Side-chain replacements in a minibinder against a TIGR03067 domain-containing protein

A site built mostly from loops poses a chemical problem: a binder must cover scattered nonpolar side chains while accommodating the charges and exposed backbone between them. Here the site belongs to a TIGR03067 domain-containing protein from Betaproteobacteria, and the binder is a helical miniprotein of 78 residues. All structures and outcomes described here are computed, and none comes from an experiment.

Target sequence: MRIVACGLLLALVAGCATDSTAPSSSGASTSATASGPVSTAPADPALNGNWTPVLAELGGKEFKFGQDFRLEVKGDRYVVYGAPQGTDRGRLVFLGGDPKSFDVIGEEGPSKGKRYPVIYRMIGESTLEACYDLDGKSRPAAFITFEGTNLFRVIYKRR

Starting binder: SKKEEKHAKRDLKAMFKFLKKLLRRLKDKKLSKKERKKLRKYIINFIKATIRYIEKNFDDPKLVAKLKKLIEIVKNNQ

A model of the two together, with the target as the first chain:
């Protein structure tokens, strides 16, 4: 399996087709939940700005970003610059909760048509930690990744 | 720092809550043999990640030893 295919943050789904039999954290059989977010929350202004990844793990292994990778957040919209397969753009659907959560909805570029559940937290004002399920199957239960999953944990620093 | 320690304690609590959920699912008699085998592997890998987390953040060898025993129990579960 090519870990490099997982080197593209938002195109990772195609390159990390491990046979994950991970049970969804709350029963995958009910993934036909109401299509609209009933418990959506306002966009989190703490996320606004530009973010550089400084540490990442994919499936329990270190992941290294390219030098020019940058995440930009403006309200409920995101842009990823510096990804090898091109600029990735979309929306964030904030869900609140503890840990705080959003879903990534890709609209253009490598993540087009994908939806990823994410948990996140701020560590001070300048550090953002996020954990994504790049299979799009379930909300991560904690800020860890491990073998056999497409869980992706990133620590970002504010530019 | 105290903020980092508080996050680590919260993380570990969440990891144990999830582990309990996974272990309950492993006891579900409606799982097929294939599903049970995959779930067992998933649980073992999750416990290994929990051990690494504890070793990095808490220095608790008794808890690590208990989790290593749990790996063996899960391995031998039919």
């Amino acid at each position: 399996m090519r870990i490099v295919a997982c080197g593209l943050l938002l195109a990772l789904v195609a390159g990390c087709a491990t046979d994950s039999t991970a049970p969804s954290s709350s029963g995958a059989s009910t993934s036909a939940t109401a299509s609209g977010p009933v418990s959506t929350a306002p966009a989190d202004p703490a996320l606004n700005g530009n973010w550089t990844p400084v540490l990442a793990e994919l499936g329990g292994k270190e992941f290294k970003f390219g030098q020019d990778f940058r995440l930009e957040v403006k309200g409920d919209r995101y842009v990823v610059y510096g990804a090898p397969q091109g600029t990735d753009r979309g929306r964030l659907v904030f869900l609140g909760g503890d840990p705080k959560s959003f879903d990534v909805i890709g609209e253009e570029g490598p993540s087009k048509g994908k939806r990823y559940p994410v948990i996140y937290r701020m560590i001070g004002e300048s550090t953002l930690e996020a954990c994504y399920d790049l299979d799009g199957k379930s909300r991560p239960a904690a800020f860890i990744t491990f073998e056999g999953t497409n869980l992706f944990r990133v620590i970002y620093k504010r530019r | 720092s105290k903020k980092e320690e508080k996050h680590a304690k919260r993380d570990l609590k969440a990891m144990f809550k999830f582990l309990k959920k996974l272990l309950r699912r492993l006891k579900d008699k409606k799982l097929s043999k294939k599903e049970r085998k995959k779930l067992r592997k998933y649980i073992i890998n999750f416990i290994k990640a929990t051990i690494r987390y504890i070793e990095k953040n808490f220095d608790d060898p008794k808890l690590v030893a208990k989790l290593k025993k749990l790996i063996e129990i899960v391995k031998n579960n039919q």

In the starting model, the binder's first helix meets target R121, A141 and I144, while its second lies against target P23, I144 and F146, among others. Each design is made from the best one so far, called the parent, and is compared with it. Replacements carry forward only when a design becomes the new parent.

1. The binder takes K to R at position 6 and K to A at position 21. K6 has no stable partner, and K21 grazes target S25 and S26. Predicted binding is weaker. Neither new residue holds a contact, and the binder shifts, but such sparse contacts do not explain the loss.

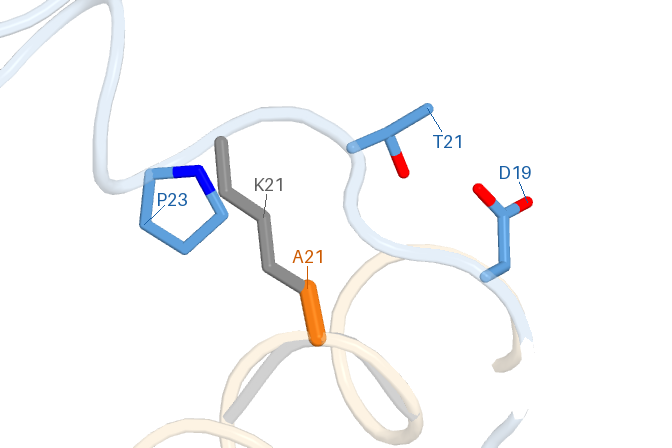
K to A at position 21 near target D19, T21 and P23 (blue), with the old side chain gray, the new one orange and the old binder overlaid on the new pose. Dashes in these pictures mark polar contacts in a single prediction; some don't hold up in repeat predictions, and the text doesn't count them.

2. D to N at position 11 accompanies L to V at position 39. D11 forms a salt bridge with target R121, and L39 rests against target P23. Predicted affinity is much lower, and the binder cannot be placed reliably. Losing the charge that complements the arginine is a plausible cause, though the shorter valine may contribute.

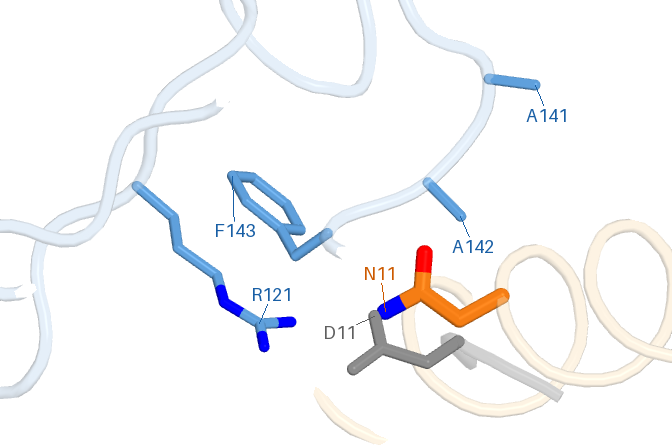
D to N at position 11, with target R121, A141, A142 and F143.

3. In the second helix, L to Q at position 39 and F to V at position 46 alter residues that meet target P23 and target I144 and F146, respectively. The predicted effect is strongly negative. No dependable binding arrangement emerges, probably because both replacements withdraw hydrophobic surface from nonpolar partners.

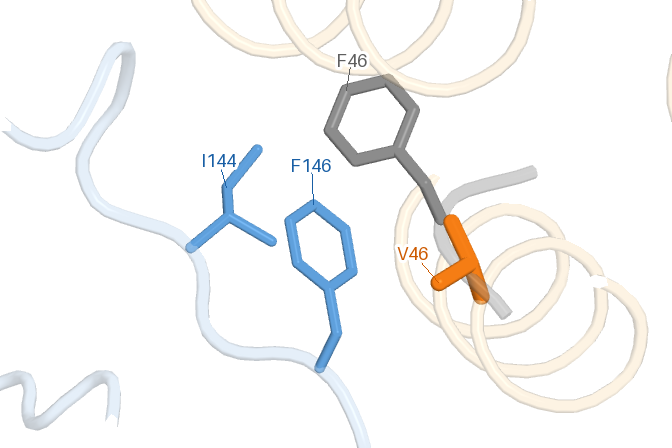
F to V at position 46, with target I144 and F146.

4. This design combines Y to V at position 42 with N to A at position 45. Y42 contacts target A22, P23, F146 and T149, while N45 touches target F146 and hydrogen-bonds to the backbone of target E147. It is expected to be a much weaker binder. V42 reaches only target F146, and A45 touches target E147 without the hydrogen bond. The binder moves, and its L39, A49 and Y53 lose their contacts, suggesting that the original pair helps seat the whole helix.

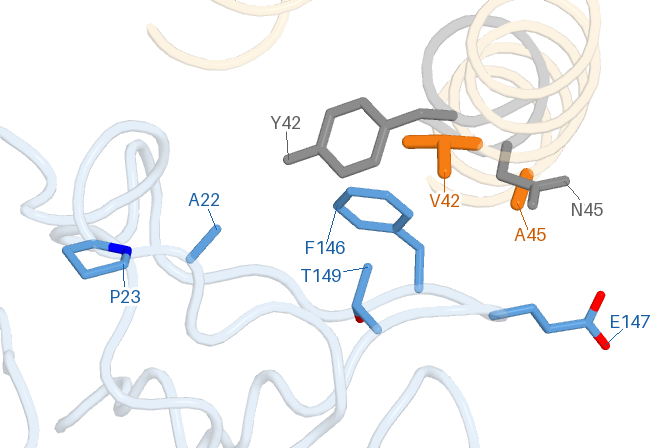
Y to V at position 42 and N to A at position 45, with target A22, P23, F146, E147 and T149.

5. K to H at position 38 changes a residue that brushes target T21, and Y to W at position 42 changes the ring between target P23 and F146. Predicted binding is far weaker, with no reliable placement. The larger indole may not fit between the loops, although its effect is not separated from that of the histidine.

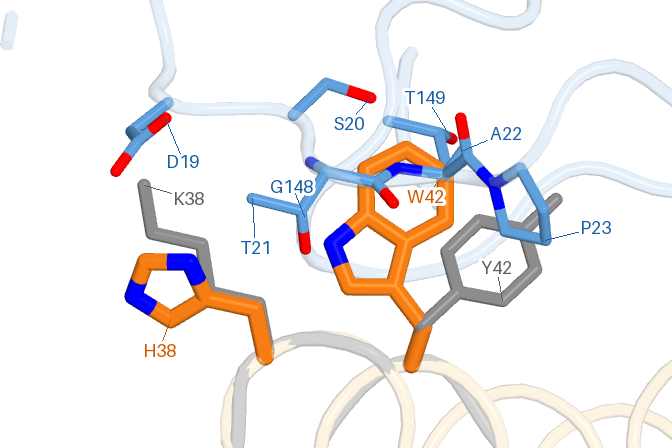
Y to W at position 42 and K to H at position 38, overlaid on the parent's pose near target T21, A22, P23 and T149.

6. The replacements are R to K at position 25 and Y to H at position 53. R25 lightly touches target P23, and Y53 lies against target I144. The predicted effect is positive, and this design becomes the parent. Neither K25 nor H53 keeps a persistent contact, so the contacts do not explain the gain, though those of the old residues appear dispensable.

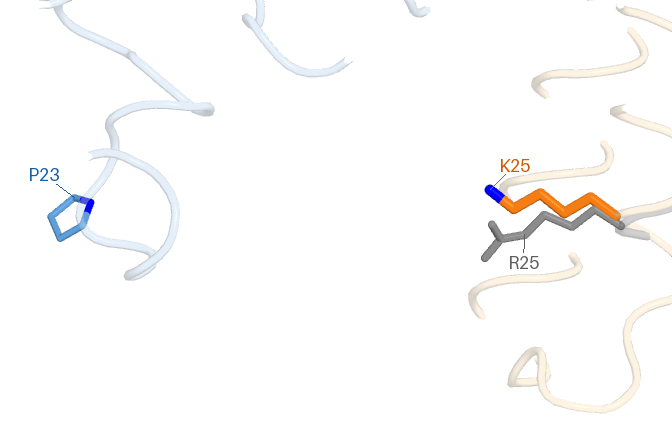
R to K at position 25, with target P23.

7. Y to T at position 42 is paired with F to D at position 46. In this parent, Y42 meets target F146 and T149, and F46 meets target I144 and F146. Predicted affinity is far lower, and the binder's position becomes uncertain. Removing both rings and setting a carboxylate against nonpolar side chains probably disrupts the hydrophobic centre of the interface.

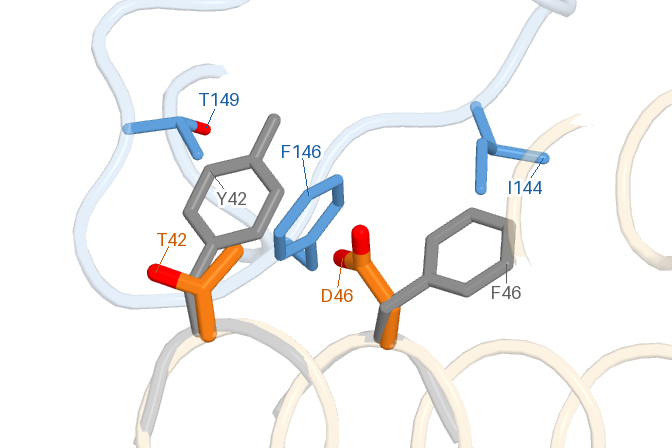
Y to T at position 42 and F to D at position 46, overlaid on the parent's pose with target I144, F146 and T149.

8. The first helix receives D to Y at position 11 and M to K at position 15. D11 pairs with target R121, and M15 leans on target I144. A much weaker binder is expected. It adopts a different pose, with Y11 against target A34, S35 and G36 and K15 lacking a stable partner. The original arrangement likely depends on the salt bridge, the nonpolar methionine or both.

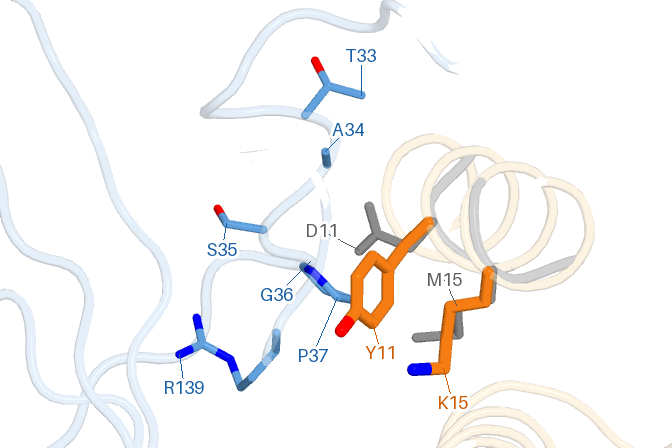
D to Y at position 11 and M to K at position 15 near target A34, S35 and G36, with the old binder overlaid on the new pose.

9. This design has A to W at position 14 and F to W at position 46. A14 just reaches target A141 and A142, and F46 covers target I144 and F146. Predicted binding is weaker. W14 meets target D98, P99 and F143, while W46 adds target A141 and A142 to the old partners. The binder shifts: Y42 leaves target T149, and N45 gains contact with target F146 but loses its backbone hydrogen bond to target E147. The added bulk seems to displace interactions worth more than those it creates.

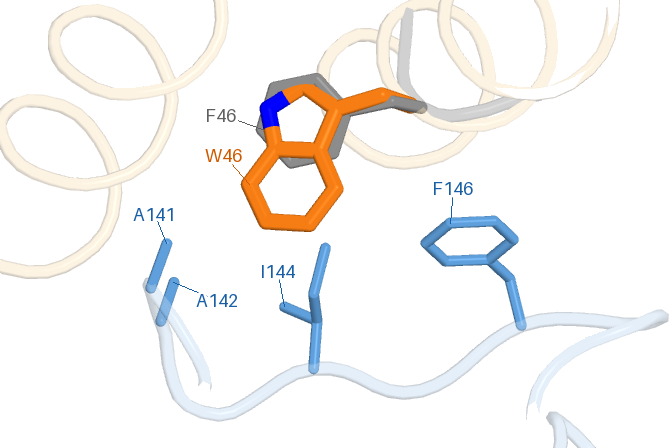
F to W at position 46 near target A141, A142, I144 and F146, with the old binder overlaid on the new pose.

10. Y to L at position 42 and F to R at position 46 replace the rings that share target F146. The predicted effect is large and negative, and no well-defined complex results. Leucine may cover less of the target than tyrosine does, and arginine's charge is probably costly to bury beside target I144 and F146.

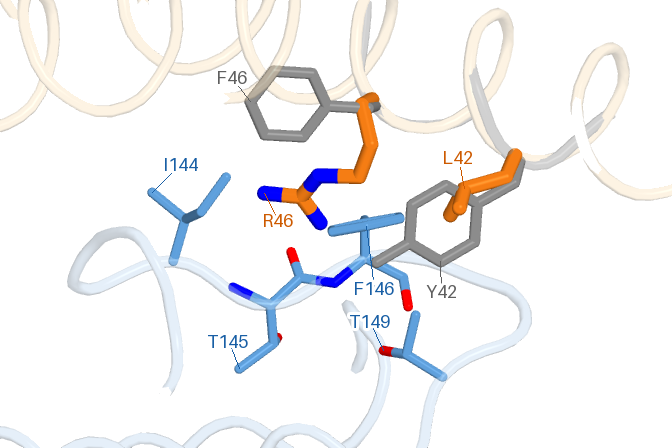
Y to L at position 42 and F to R at position 46, overlaid on the parent's pose with target I144, T145, F146 and T149.

11. M to A at position 15 comes with R to Y at position 52. M15 sits against target I144, whereas R52 only skims target T145. Predicted affinity is much lower. A15 scarcely reaches target A142 and I144, and Y52 makes no lasting contact. Uncovering the isoleucine is the likelier cause, but the tyrosine may share responsibility.

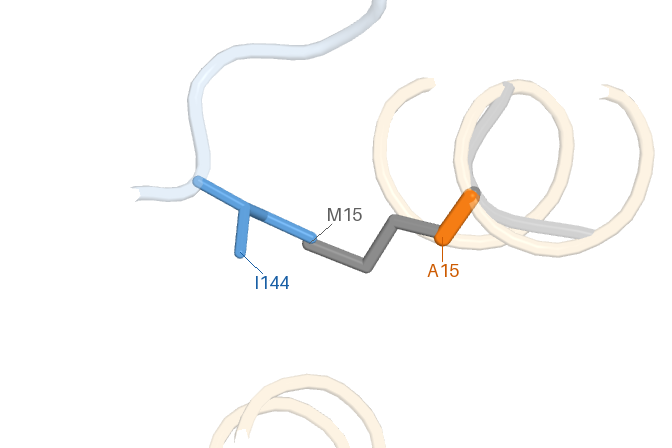
M to A at position 15 beside target I144, with the old binder overlaid on the new pose.

12. The binder takes A to Q at position 14, at the fringe of target A141 and A142, and F to L at position 46, over target I144 and F146. It is expected to be a weaker binder. In a shifted pose, Q14 grazes target P99, A141 and A142, and L46 retains only target F146. Leucine is suitably nonpolar but appears too small to span the patch.

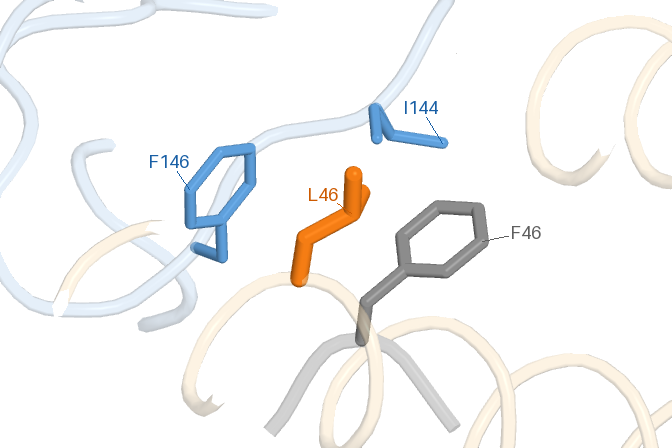
F to L at position 46, with target I144 and F146.

13. Near the binder's amino terminus, the replacements are K to Q at position 3 and H to N at position 7. K3 brushes target G124, and H7 lies along target R121. Predicted binding is stronger, making this the new parent. Q3 settles against target I123, and N7 keeps the contact with target R121. Neutral amides may suit these strand residues by adding contact while reducing positive charge near the arginine, though neither replacement is tested alone.

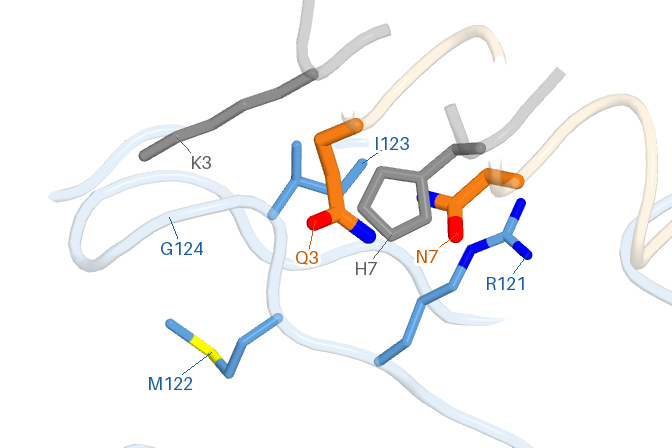
H to N at position 7 and K to Q at position 3, with target R121, M122, I123 and G124.

14. N to F at position 7 and F to K at position 18 change residues that touch target R121 and A141, respectively. Predicted affinity is lower. Both contacts persist, and F7 also reaches target I123, so the cause is not evident from contacts alone. Lysine may be a poorer partner for alanine, or phenylalanine a poorer one for arginine.

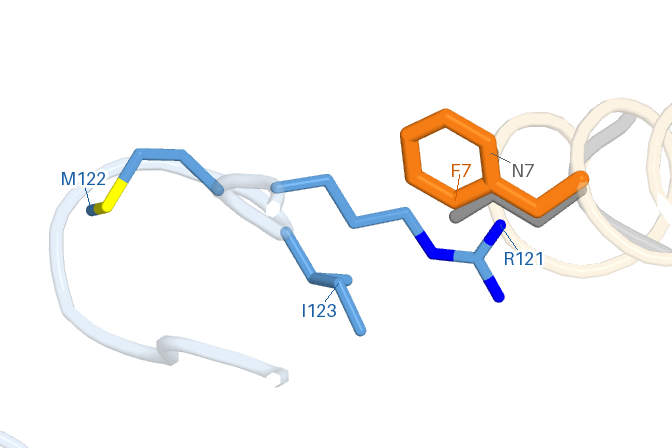
N to F at position 7, with target R121, M122 and I123.

15. F to L at position 18 joins Y to F at position 42. F18 meets target A141, and in this parent Y42 spans target A22, P23, F146 and T149. The predicted effect is negative. L18 keeps its partner, but the binder shifts and F42 loses target A22 and P23. The tyrosine hydroxyl may help bridge the loops, although a cost from the leucine cannot be excluded.

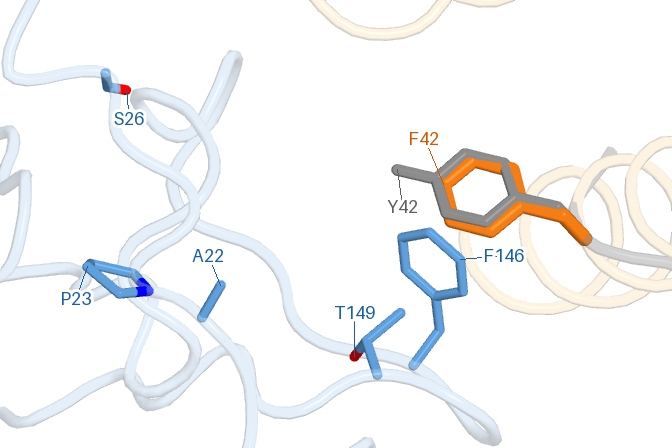
Y to F at position 42, with target A22, P23, S26, F146 and T149.

16. This design carries F to S at position 18, which faces target A141, and R to Y at position 52, which lightly touches target T145 and F146. Predicted binding is weaker. S18 hardly reaches the alanine, and Y52 has no stable partner. Serine's small size or the loss of the arginine's peripheral contacts could account for this.

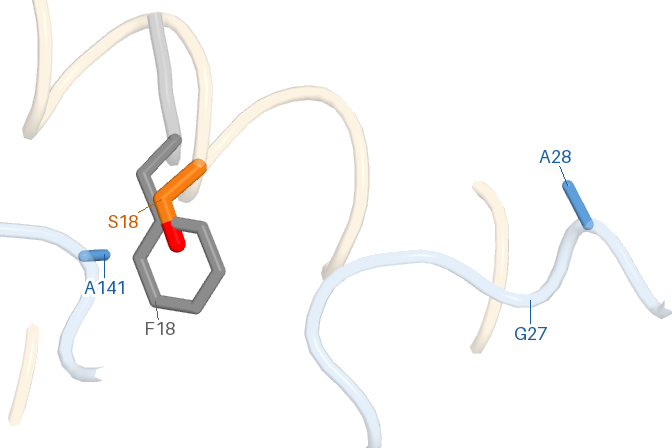
F to S at position 18, with target G27, A28 and A141.

17. R to Q at position 10 changes a residue with no persistent contact, and F to H at position 18 changes the ring against target A141. Predicted affinity is essentially unchanged, and the parent is retained. Q10 likewise has no partner, while H18 preserves the contact, suggesting that a more polar flat ring can serve here.

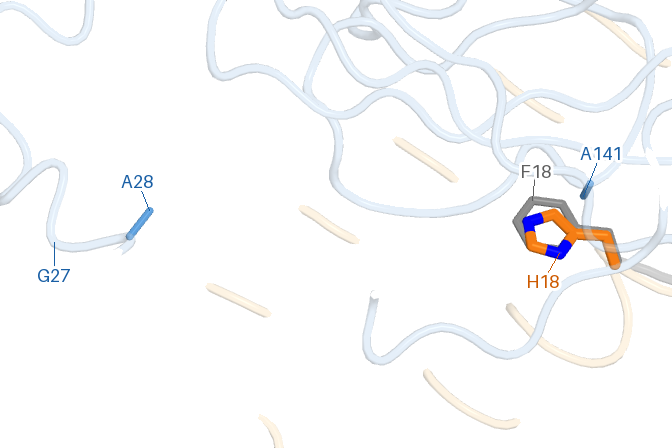
F to H at position 18, with target G27, A28 and A141.

18. Q to R at position 3 is combined with L to F at position 22. Q3 rests on target I123, and L22 has no regular contact with the target. The design is expected to be a far weaker binder. R3 still meets target I123 and F22 gains no partner, yet the pose moves. The contacts leave this unexplained; repulsion from target R121 or crowding within the binder are possibilities.

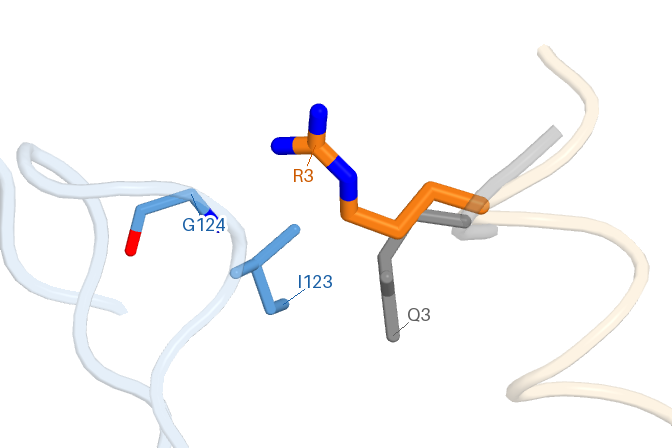
Q to R at position 3, with target I123 and G124.

The best overall is design 13, whose predicted binding is much stronger than that of the starting binder and whose interface is modelled with confidence. It carries K to Q at position 3, H to N at position 7, R to K at position 25 and Y to H at position 53.

Final binder: SKQEEKNAKRDLKAMFKFLKKLLRKLKDKKLSKKERKKLRKYIINFIKATIRHIEKNFDDPKLVAKLKKLIEIVKNNQ

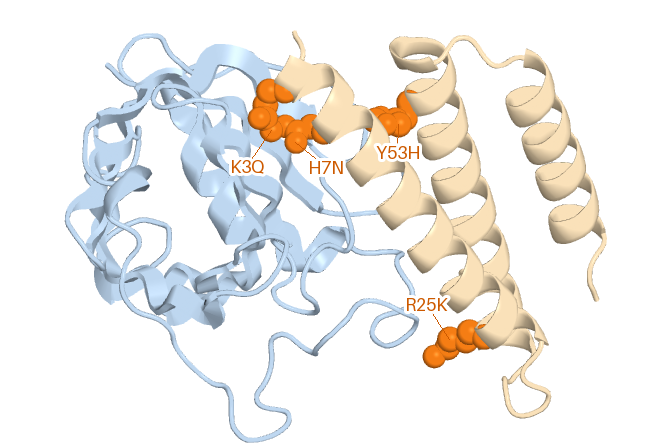
The final complex, with the target pale blue, the binder pale orange and side chains that differ from the start shown as orange spheres.

The predictions favor a closely fitted hydrophobic centre over target I144 and F146. Binder F46 spans both residues, M15 adds a long nonpolar side chain against the isoleucine, and Y42 links the phenylalanine to target A22, P23 and T149. Around this centre, they favor an acidic D11 for target R121, N45 for the backbone of target E147, and a flat ring, F or H, at position 18 against target A141. Neutral amides at binder positions 3 and 7 appear to suit target I123 and R121.

The predictions disfavor shrinking, enlarging or charging the central aromatic pair, shortening or charging M15, removing the acid at position 11, and possibly placing positive charge at position 3. Because every design changes two residues together, these preferences for individual positions remain inferences.